Designing a minibinder against a Plesiomonas helix-turn-helix protein

The binder covers a largely helical surface on its target, a sigma factor-like helix-turn-helix DNA-binding protein from Plesiomonas. That surface combines a leucine-rich stretch near the C-terminus with a more polar patch around a short loop. All structures and binding effects here are computed, and none is measured.

Target sequence: MCDHSLISVFHKCFPALTENQAKCAYLYAKGLSSAQIAKIIGTSRQNIDKHLHASAKKMSTSLSNLRLSVPLDITLFMLQRLDKT

Starting binder, 94 residues in three helices: SPSSLIKILKKNPKYFEVVLIVLIINLATQKIVSEVSDYIDAIEEYVEEEEDDGEEEEEEEIRELNEEYTEYIYKFIEKVDKLIEIIIIYLLNN

Backbone model:
């Protein structure tokens, strides 16, 4: 349930995403294909593709650019949040 | 977002090493995962096109192995995420 992964950190960067959209975008950015994400989540590839396109639209980016922007935004958010000085 | 990065790094120069290390880890992970995912997808596509009755047992073994690899990749991502968090905390405190 509560993940120790960075999915929840990513979702805080883009709160307009639904939980499923954030999970799909995050996993795609890690290199997984929509088919693999579908297996992990337990849904159709078409449903994952819908989530990914909606995520990219909400993030004002392209699907191909998700793999660059997601790691950068997560890193920056974590640095600012975890830095206590 | 790159101009955002530059502004944040100017305000917090200690972040520079952390950003580089974490980004390198994420890009390496992404490359490895995407290549394995593409390989798994290619094998599954090939098996589906061959639809041979005499090879049904081998097809099932391949599908089971691919499902194990999919689960392994997901767990690998979780381990990398935990490592990234540890690295960030260590570097910020040292």
């Amino acid at each position: 349930m509560c993940d120790h992964s960075l999915i929840s950190v990513f979702h805080k960067c883009f709160p307009a995403l639904t939980e499923n959209q954030a999970k799909c975008a995050y996993l795609y950015a890690k290199g997984l294909s929509s088919a693999q994400i579908a297996k992990i989540i337990g849904t159709s590839r078409q449903n994952i593709d819908k989530h990914l396109h909606a995520s990219a639209k909400k993030m004002s980016t392209s699907l191909s650019n998700l793999r660059l922007s997601v790691p950068l935004d997560i890193t920056l958010f974590m640095l600012q949040r975890l830095d206590k000085t | 977002s790159p101009s955002s990065l530059i502004k944040i790094l100017k305000k917090n120069p200690k972040y520079f090493e952390v950003v580089l290390i974490v980004l390198i880890i994420n890009l390496a992970t992404q490359k490895i995962v995407s290549e394995v995912s593409d390989y798994i997808d290619a094998i599954e596509e090939y098996v589906e096109e061959e639809e041979d009755d005499g090879e049904e047992e081998e097809e099932e073994e391949i599908r089971e192995l691919n499902e194990e690899y999919t689960e392994y990749i997901y767990k690998f991502i979780e381990k990398v995420d935990k490592l990234i968090e540890i690295i960030i905390i260590y570097l910020l405190n040292n």

Each variant is built on, and compared with, the reference: the best design so far, initially the starting binder. Mutations always belong to the binder, and target residues are identified as such.

Is this binder improved by N66I, Y74F and I86L?

Result: It appears not; predicted binding is about the same, and the reference stays. In helix 3, Tyr74 rests against target Leu27 and Ile40, whereas phenylalanine only grazes Leu27. Ile66 brushes target Lys39, and position 86 makes no lasting contact either way.

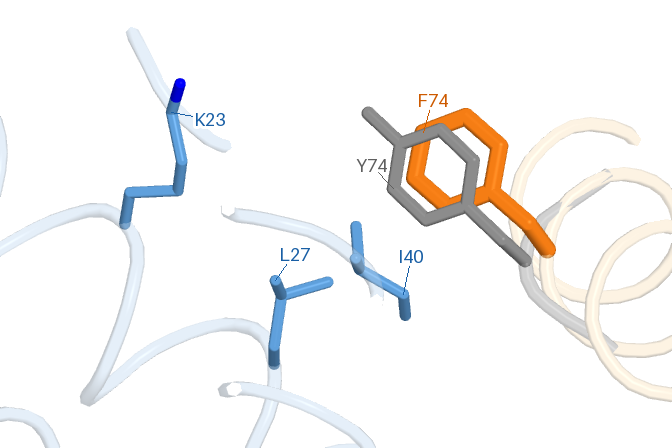
Y74F beside target Lys23, Leu27 and Ile40, with the old side chain gray, the new one orange and target residues blue. Here and below, any dashes link polar atoms that lie close in one sampled model; the description keeps to bonds found in a majority of the models.

Characterise the effect of V19T, L23I and V33R on binding.

Result: Unfavourable; predicted binding suffers greatly. In helix 2, Val33 lies against target Lys30, Gly31 and Leu32, but arginine offers only a hydrogen bond to the Lys30 backbone. Thr19 shifts from target Thr75 to Leu79, and Ile23 meets target Leu72. Despite new contacts elsewhere, binder Asp41 and Thr70 lose their hydrogen bonds to the target, suggesting a disturbed fit around the loop.

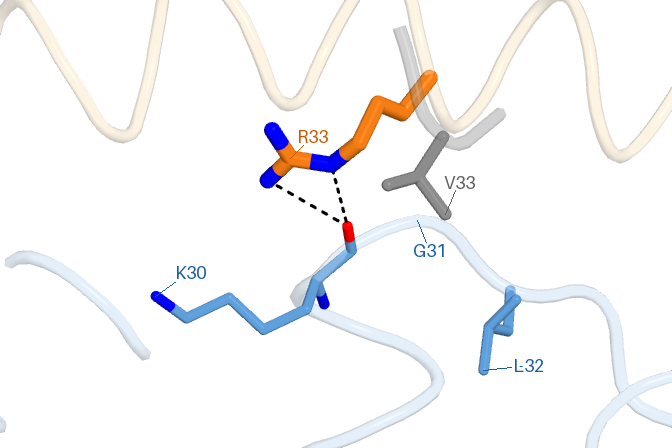
V33R beside target Lys30, Gly31 and Leu32.

Describe the change in predicted affinity resulting from L5Y, Y15K, V19N and D41E.

Result: Predicted affinity falls steeply, and the binder cannot be placed reliably. In the reference, Leu5, Tyr15 and Val19 cover the target's leucine-rich stretch, while Asp41 hydrogen-bonds to target Ser33 and Gln36. Lysine and asparagine plausibly suit that greasy stretch poorly, though no single mutation can be blamed.

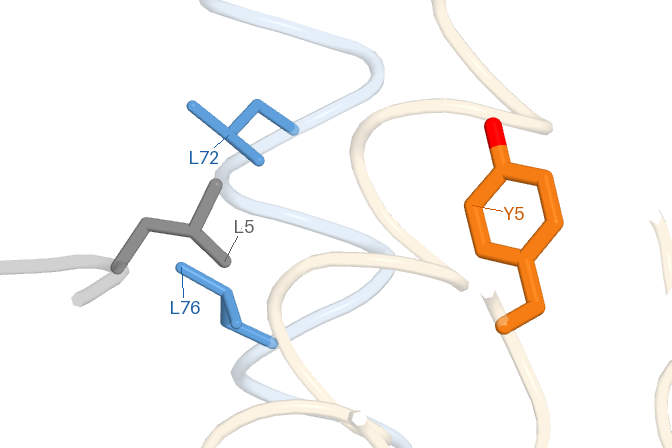
L5Y, laid onto the earlier design's pose, beside target Leu72 and Leu76.

Would K14Y, V22R and Q30G help or hurt the interaction?

Result: Hurt, and badly, in a prediction that finds no dependable binding position. These helix 2 mutations remove Lys14's salt bridge to target Asp83, put a charge where Val22 meets target Thr75, and delete Gln30's hydrogen bonds to the backbone of target Ala29 and Arg67. Glycine may also weaken the helix.

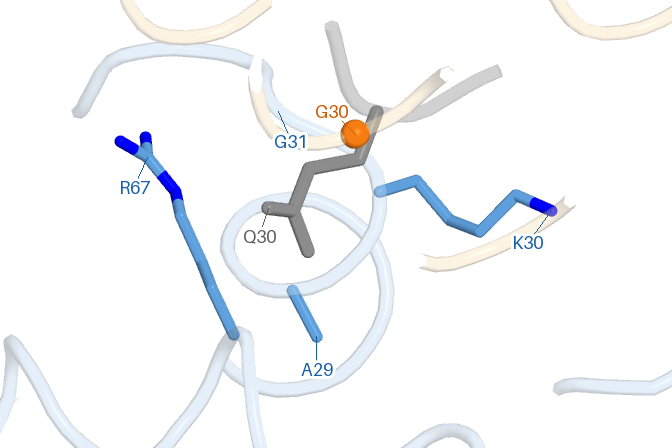
Q30G beside target Ala29, Lys30, Gly31 and Arg67.

Before Y15S, Q30S, E44Y and D81S go on an order sheet, do they hurt binding?

Result: Yes, predicted binding suffers severely, and the docking becomes uncertain. In the reference, Glu44 pairs with target Lys39, and Asp81 pairs with target Lys30 while hydrogen-bonding to target Tyr26. Both charges disappear, along with the Gln30 amide and the Tyr15 ring that covers target Leu79. Any of these losses could contribute.

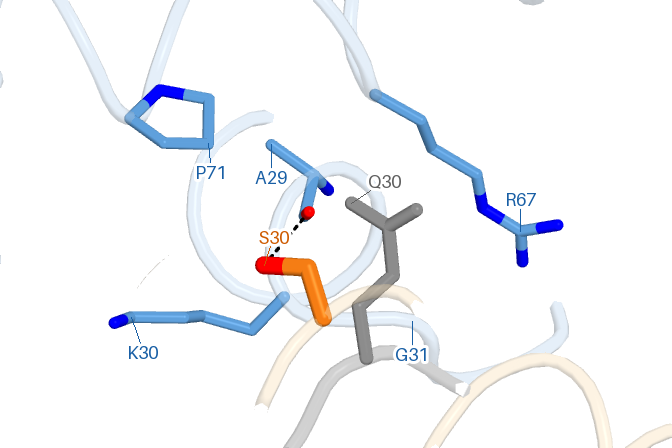
Q30S beside target Ala29, Lys30, Gly31, Arg67 and Pro71.

Is the I8M, Y74N, I84T variant better, worse or the same as the reference?

Result: About the same by prediction, so it is not kept. In helix 1, Met8 adds target Leu79 to its contacts with Leu76 and Gln80. Asn74 gives up target Leu27, keeps Ile40 and hydrogen-bonds to target His4. Thr84 loses only faint contacts. A ring at position 74 seems dispensable here.

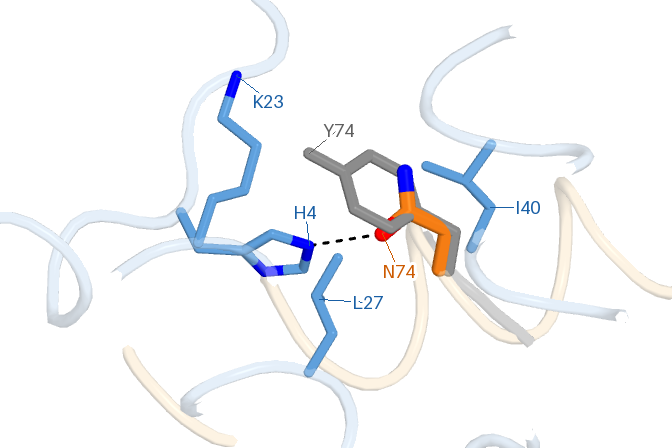
Y74N beside target His4, Lys23, Leu27 and Ile40.

Is this binder improved by N12R, K14Y and N26V?

Result: It appears not; predicted binding worsens. Neither Arg12, in a loop, nor Tyr14 holds the target, so the salt bridge from Lys14 to target Asp83 is gone. Val26 still touches target Pro71 but cannot reproduce asparagine's hydrogen bond to target Lys30. These losses probably outweigh the hydrogen bonds binder Ser37 gains.

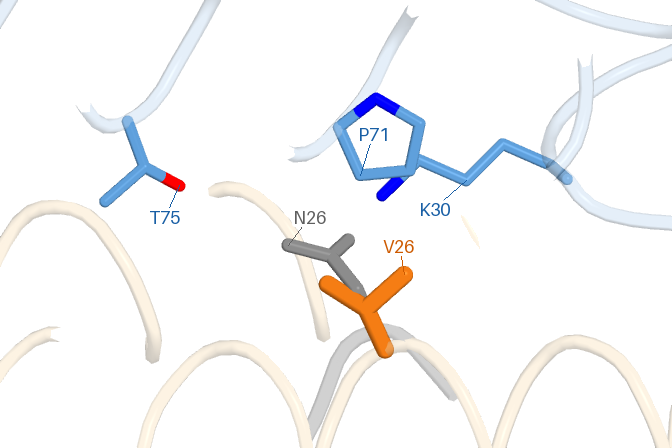
N26V beside target Lys30, Pro71 and Thr75.

Characterise the effect of I8F, V18I, V33I and N66I on binding.

Result: Favourable; predicted binding improves, and this variant becomes the reference. Phe8 reaches target Leu79 as well as Leu76 and Gln80, and Ile66 leans on target Lys39, where asparagine had no lasting contact. Ile33 keeps valine's partners, while Ile18 has less contact with target Leu79. Extra nonpolar coverage may explain the gain, although similar additions in earlier variants brought none.

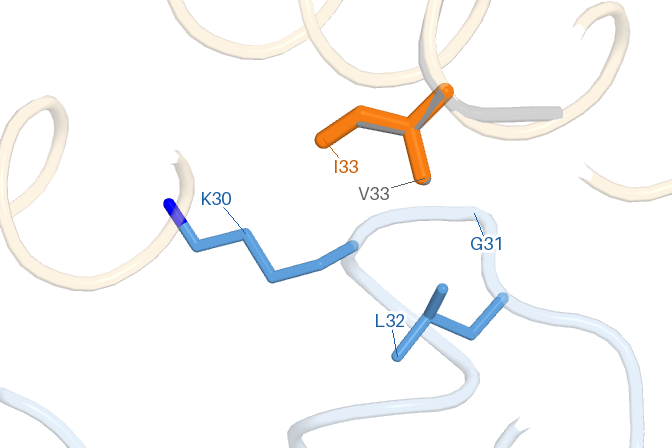
V33I beside target Lys30, Gly31 and Leu32.

Describe the change in predicted affinity resulting from D41V, E44L, Y74R and D81M.

Result: Predicted affinity falls sharply, with no trustworthy model of the complex. Nonpolar side chains replace the acids that bond to target Ser33, Lys39, Tyr26 and Lys30, and arginine replaces a ring lying on target Leu27 and Ile40. The added positive charge and missing acids likely suit this lysine-bearing patch poorly.

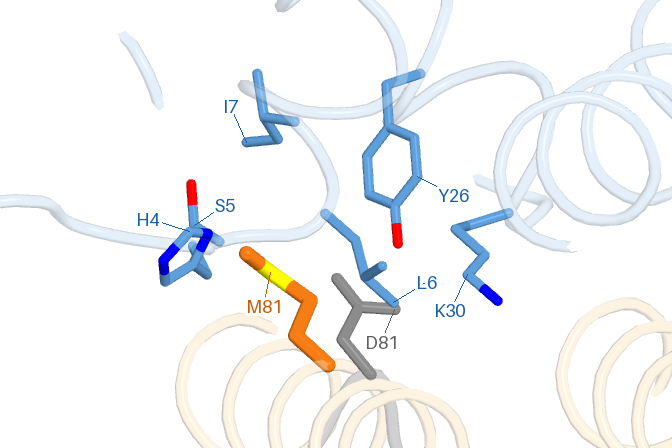
D81M beside target His4, Ser5, Leu6, Ile7, Tyr26 and Lys30.

Would T70F, I77M, E85I and I89Y help or hurt the interaction?

Result: Hurt, according to the prediction. Phe70 lacks threonine's hydrogen bond to target Gln36 and trades target Ile40 for Lys39. Met77 adds target Leu27, Ile85 loses target Met78, and Tyr89 settles against target Leu82. Binder Asn26 also loses its bond to target Lys30, so the added bulk on helix 3 may come at the expense of polar contacts.

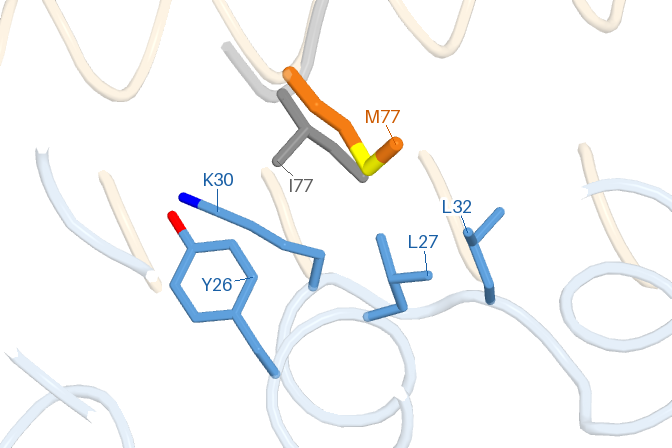
I77M beside target Tyr26, Leu27, Lys30 and Leu32.

Would ordering the binder with V19I, Q30A, D52E and E67K cost any binding?

Result: No, the prediction is essentially neutral, and the reference stands. Ile19 sits more firmly on target Leu79, while positions 52 and 67 make no lasting contact. Ala30 retains only its contact with target Lys30, suggesting that glutamine's hydrogen bonds to the target backbone are not essential.

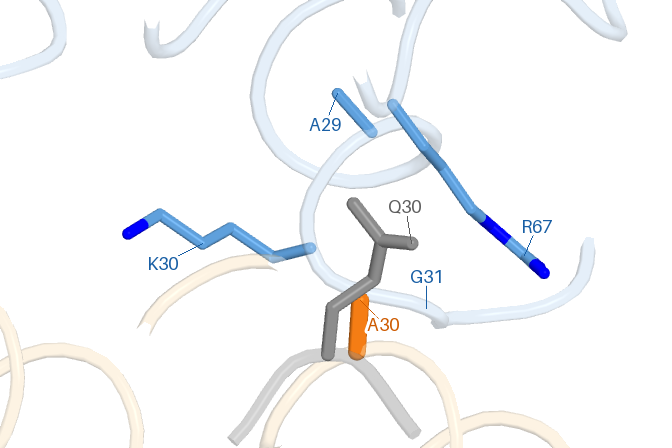
Q30A beside target Ala29, Lys30, Gly31 and Arg67.

Is the Q30M, Y69F, E71K, E85T variant better, worse or the same as the reference?

Result: Better by prediction, and it becomes the new reference. Met30 gives up glutamine's hydrogen bonds but lies along target Lys30, Gly31 and Arg67. Thr85 keeps target Met78 and drops Leu6, while positions 69 and 71 stay clear of the target. Methionine's flexible nonpolar chain is a plausible contributor, though it is not tested alone.

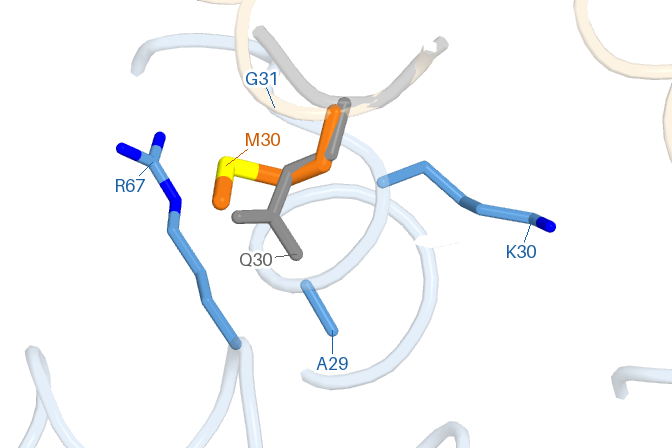
Q30M beside target Ala29, Lys30, Gly31 and Arg67.

Is this binder improved by I40F, E44I and Y74F?

Result: It appears not; predicted binding worsens. Phe40 only skims target Gln36, as isoleucine did, and Phe74 keeps target Leu27 and Ile40. Ile44 cannot form glutamate's salt bridge to target Lys39, and binder Ile66 loses that lysine too. The missing charge pair is the likeliest cause.

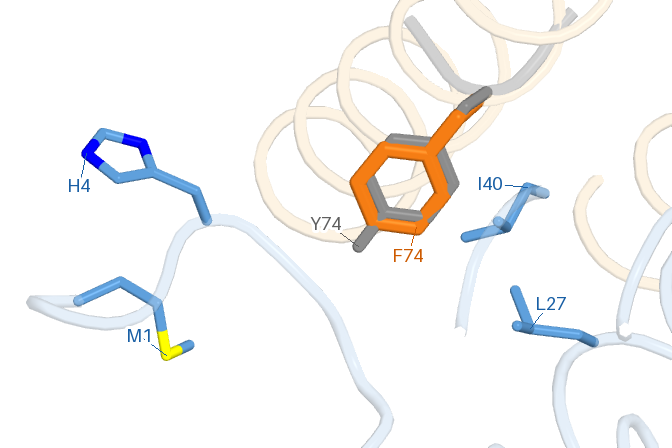
Y74F beside target Met1, His4, Leu27 and Ile40.

Characterise the effect of S37M, I40H, T70Y and D81W on binding.

Result: Strongly unfavourable; the prediction no longer settles on a reliable complex. Ser37 and Ile40 touch the target only lightly in the reference, but Thr70 bonds to target Gln36, and Asp81 to target Tyr26 and Lys30. Bulky replacements may both crowd the interface and break those bonds.

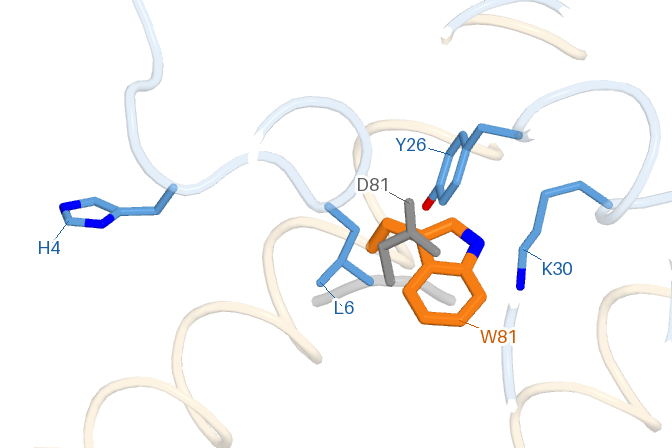
D81W beside target His4, Leu6, Tyr26 and Lys30.

Describe the change in predicted affinity resulting from V19I, Y39K and I40F.

Result: Predicted affinity rises, and this variant takes over as the reference. Ile19 and Phe40 turn glancing contacts into firm ones with target Leu79 and Gln36 respectively. Binder position 39 has no lasting contact, and several contacts shift elsewhere. V19I appeared earlier in a neutral variant and I40F in a worse one, so their value may depend on the accompanying residues.

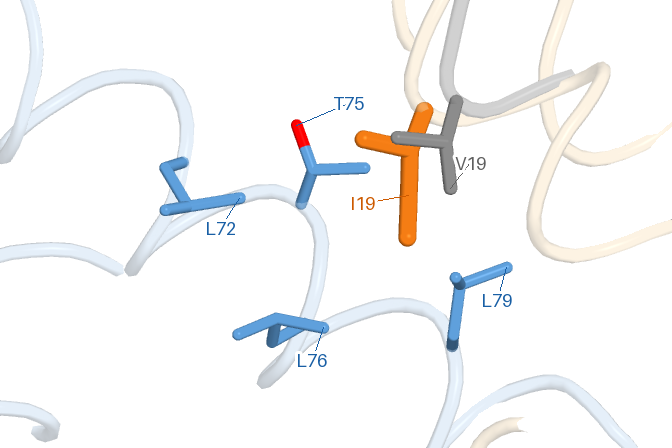
V19I beside target Leu72, Thr75, Leu76 and Leu79.

Would Y15F, I18F, S34L and I77M help or hurt the interaction?

Result: Hurt, heavily, with the predicted placement left in doubt, so the reference stays. Phe15 lacks the hydroxyl that bonds to target Asp83. The other mutations alter residues fitted against target Leu79 (Ile18), Gly31 (Ser34), and Lys30 and Leu32 (Ile77). A lost bond and crowding are both possible explanations.

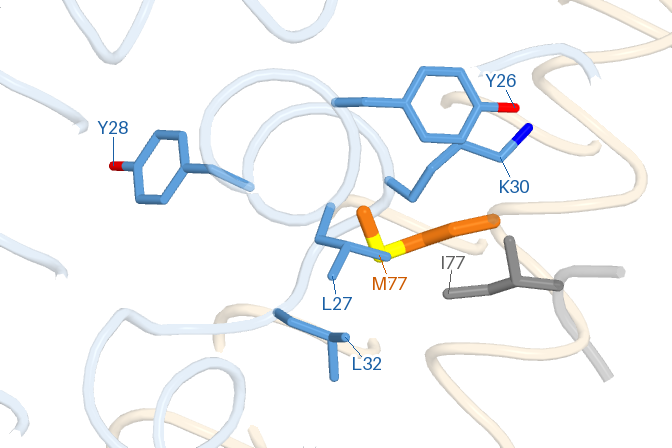
I77M, laid onto the earlier design's pose, beside target Tyr26, Leu27, Tyr28, Lys30 and Leu32.

The best design overall carries I8F, V18I, V19I, Q30M, V33I, Y39K, I40F, N66I, Y69F, E71K and E85T. It is predicted to bind far better than the start, with a confidently modelled interface.

Final binder: SPSSLIKFLKKNPKYFEIILIVLIINLATMKIISEVSDKFDAIEEYVEEEEDDGEEEEEEEIRELIEEFTKYIYKFIEKVDKLITIIIIYLLNN

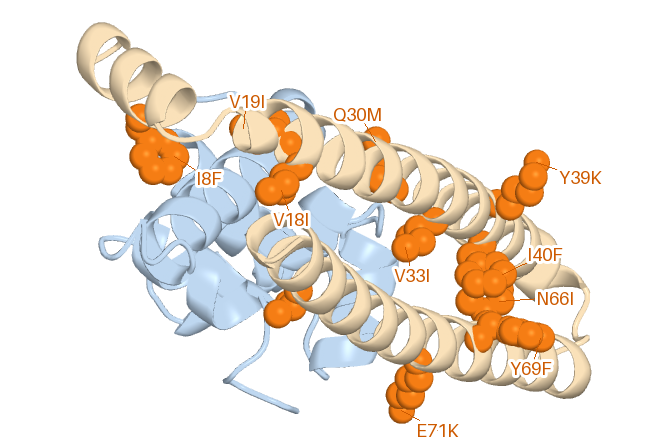
The final complex, with the target pale blue, the binder pale orange and side chains that differ from the start as orange spheres.

What does this target want from a binder? The predictions favour nonpolar cover on its Thr75, Leu76 and Leu79, supplied by binder Leu5, Phe8, Ile18, Ile19, Val22 and Leu92. Around target Lys30 to Leu32 they favour Met30, Ile33 and Ile77, with Phe40 against target Gln36.

They also favour keeping the polar partners: binder Asp81 for target Lys30 and Tyr26, Asn26 for target Lys30, Glu44 for target Lys39, Asp41 and Thr70 for target Ser33 and Gln36, and Tyr15 for target Asp83. Every variant that replaces one of these fares worse, though always alongside other mutations. Position 74 is more tolerant. The predictions argue against trading those polar partners for hydrophobic bulk, and against polar or charged side chains at binder positions 19, 22 and 33.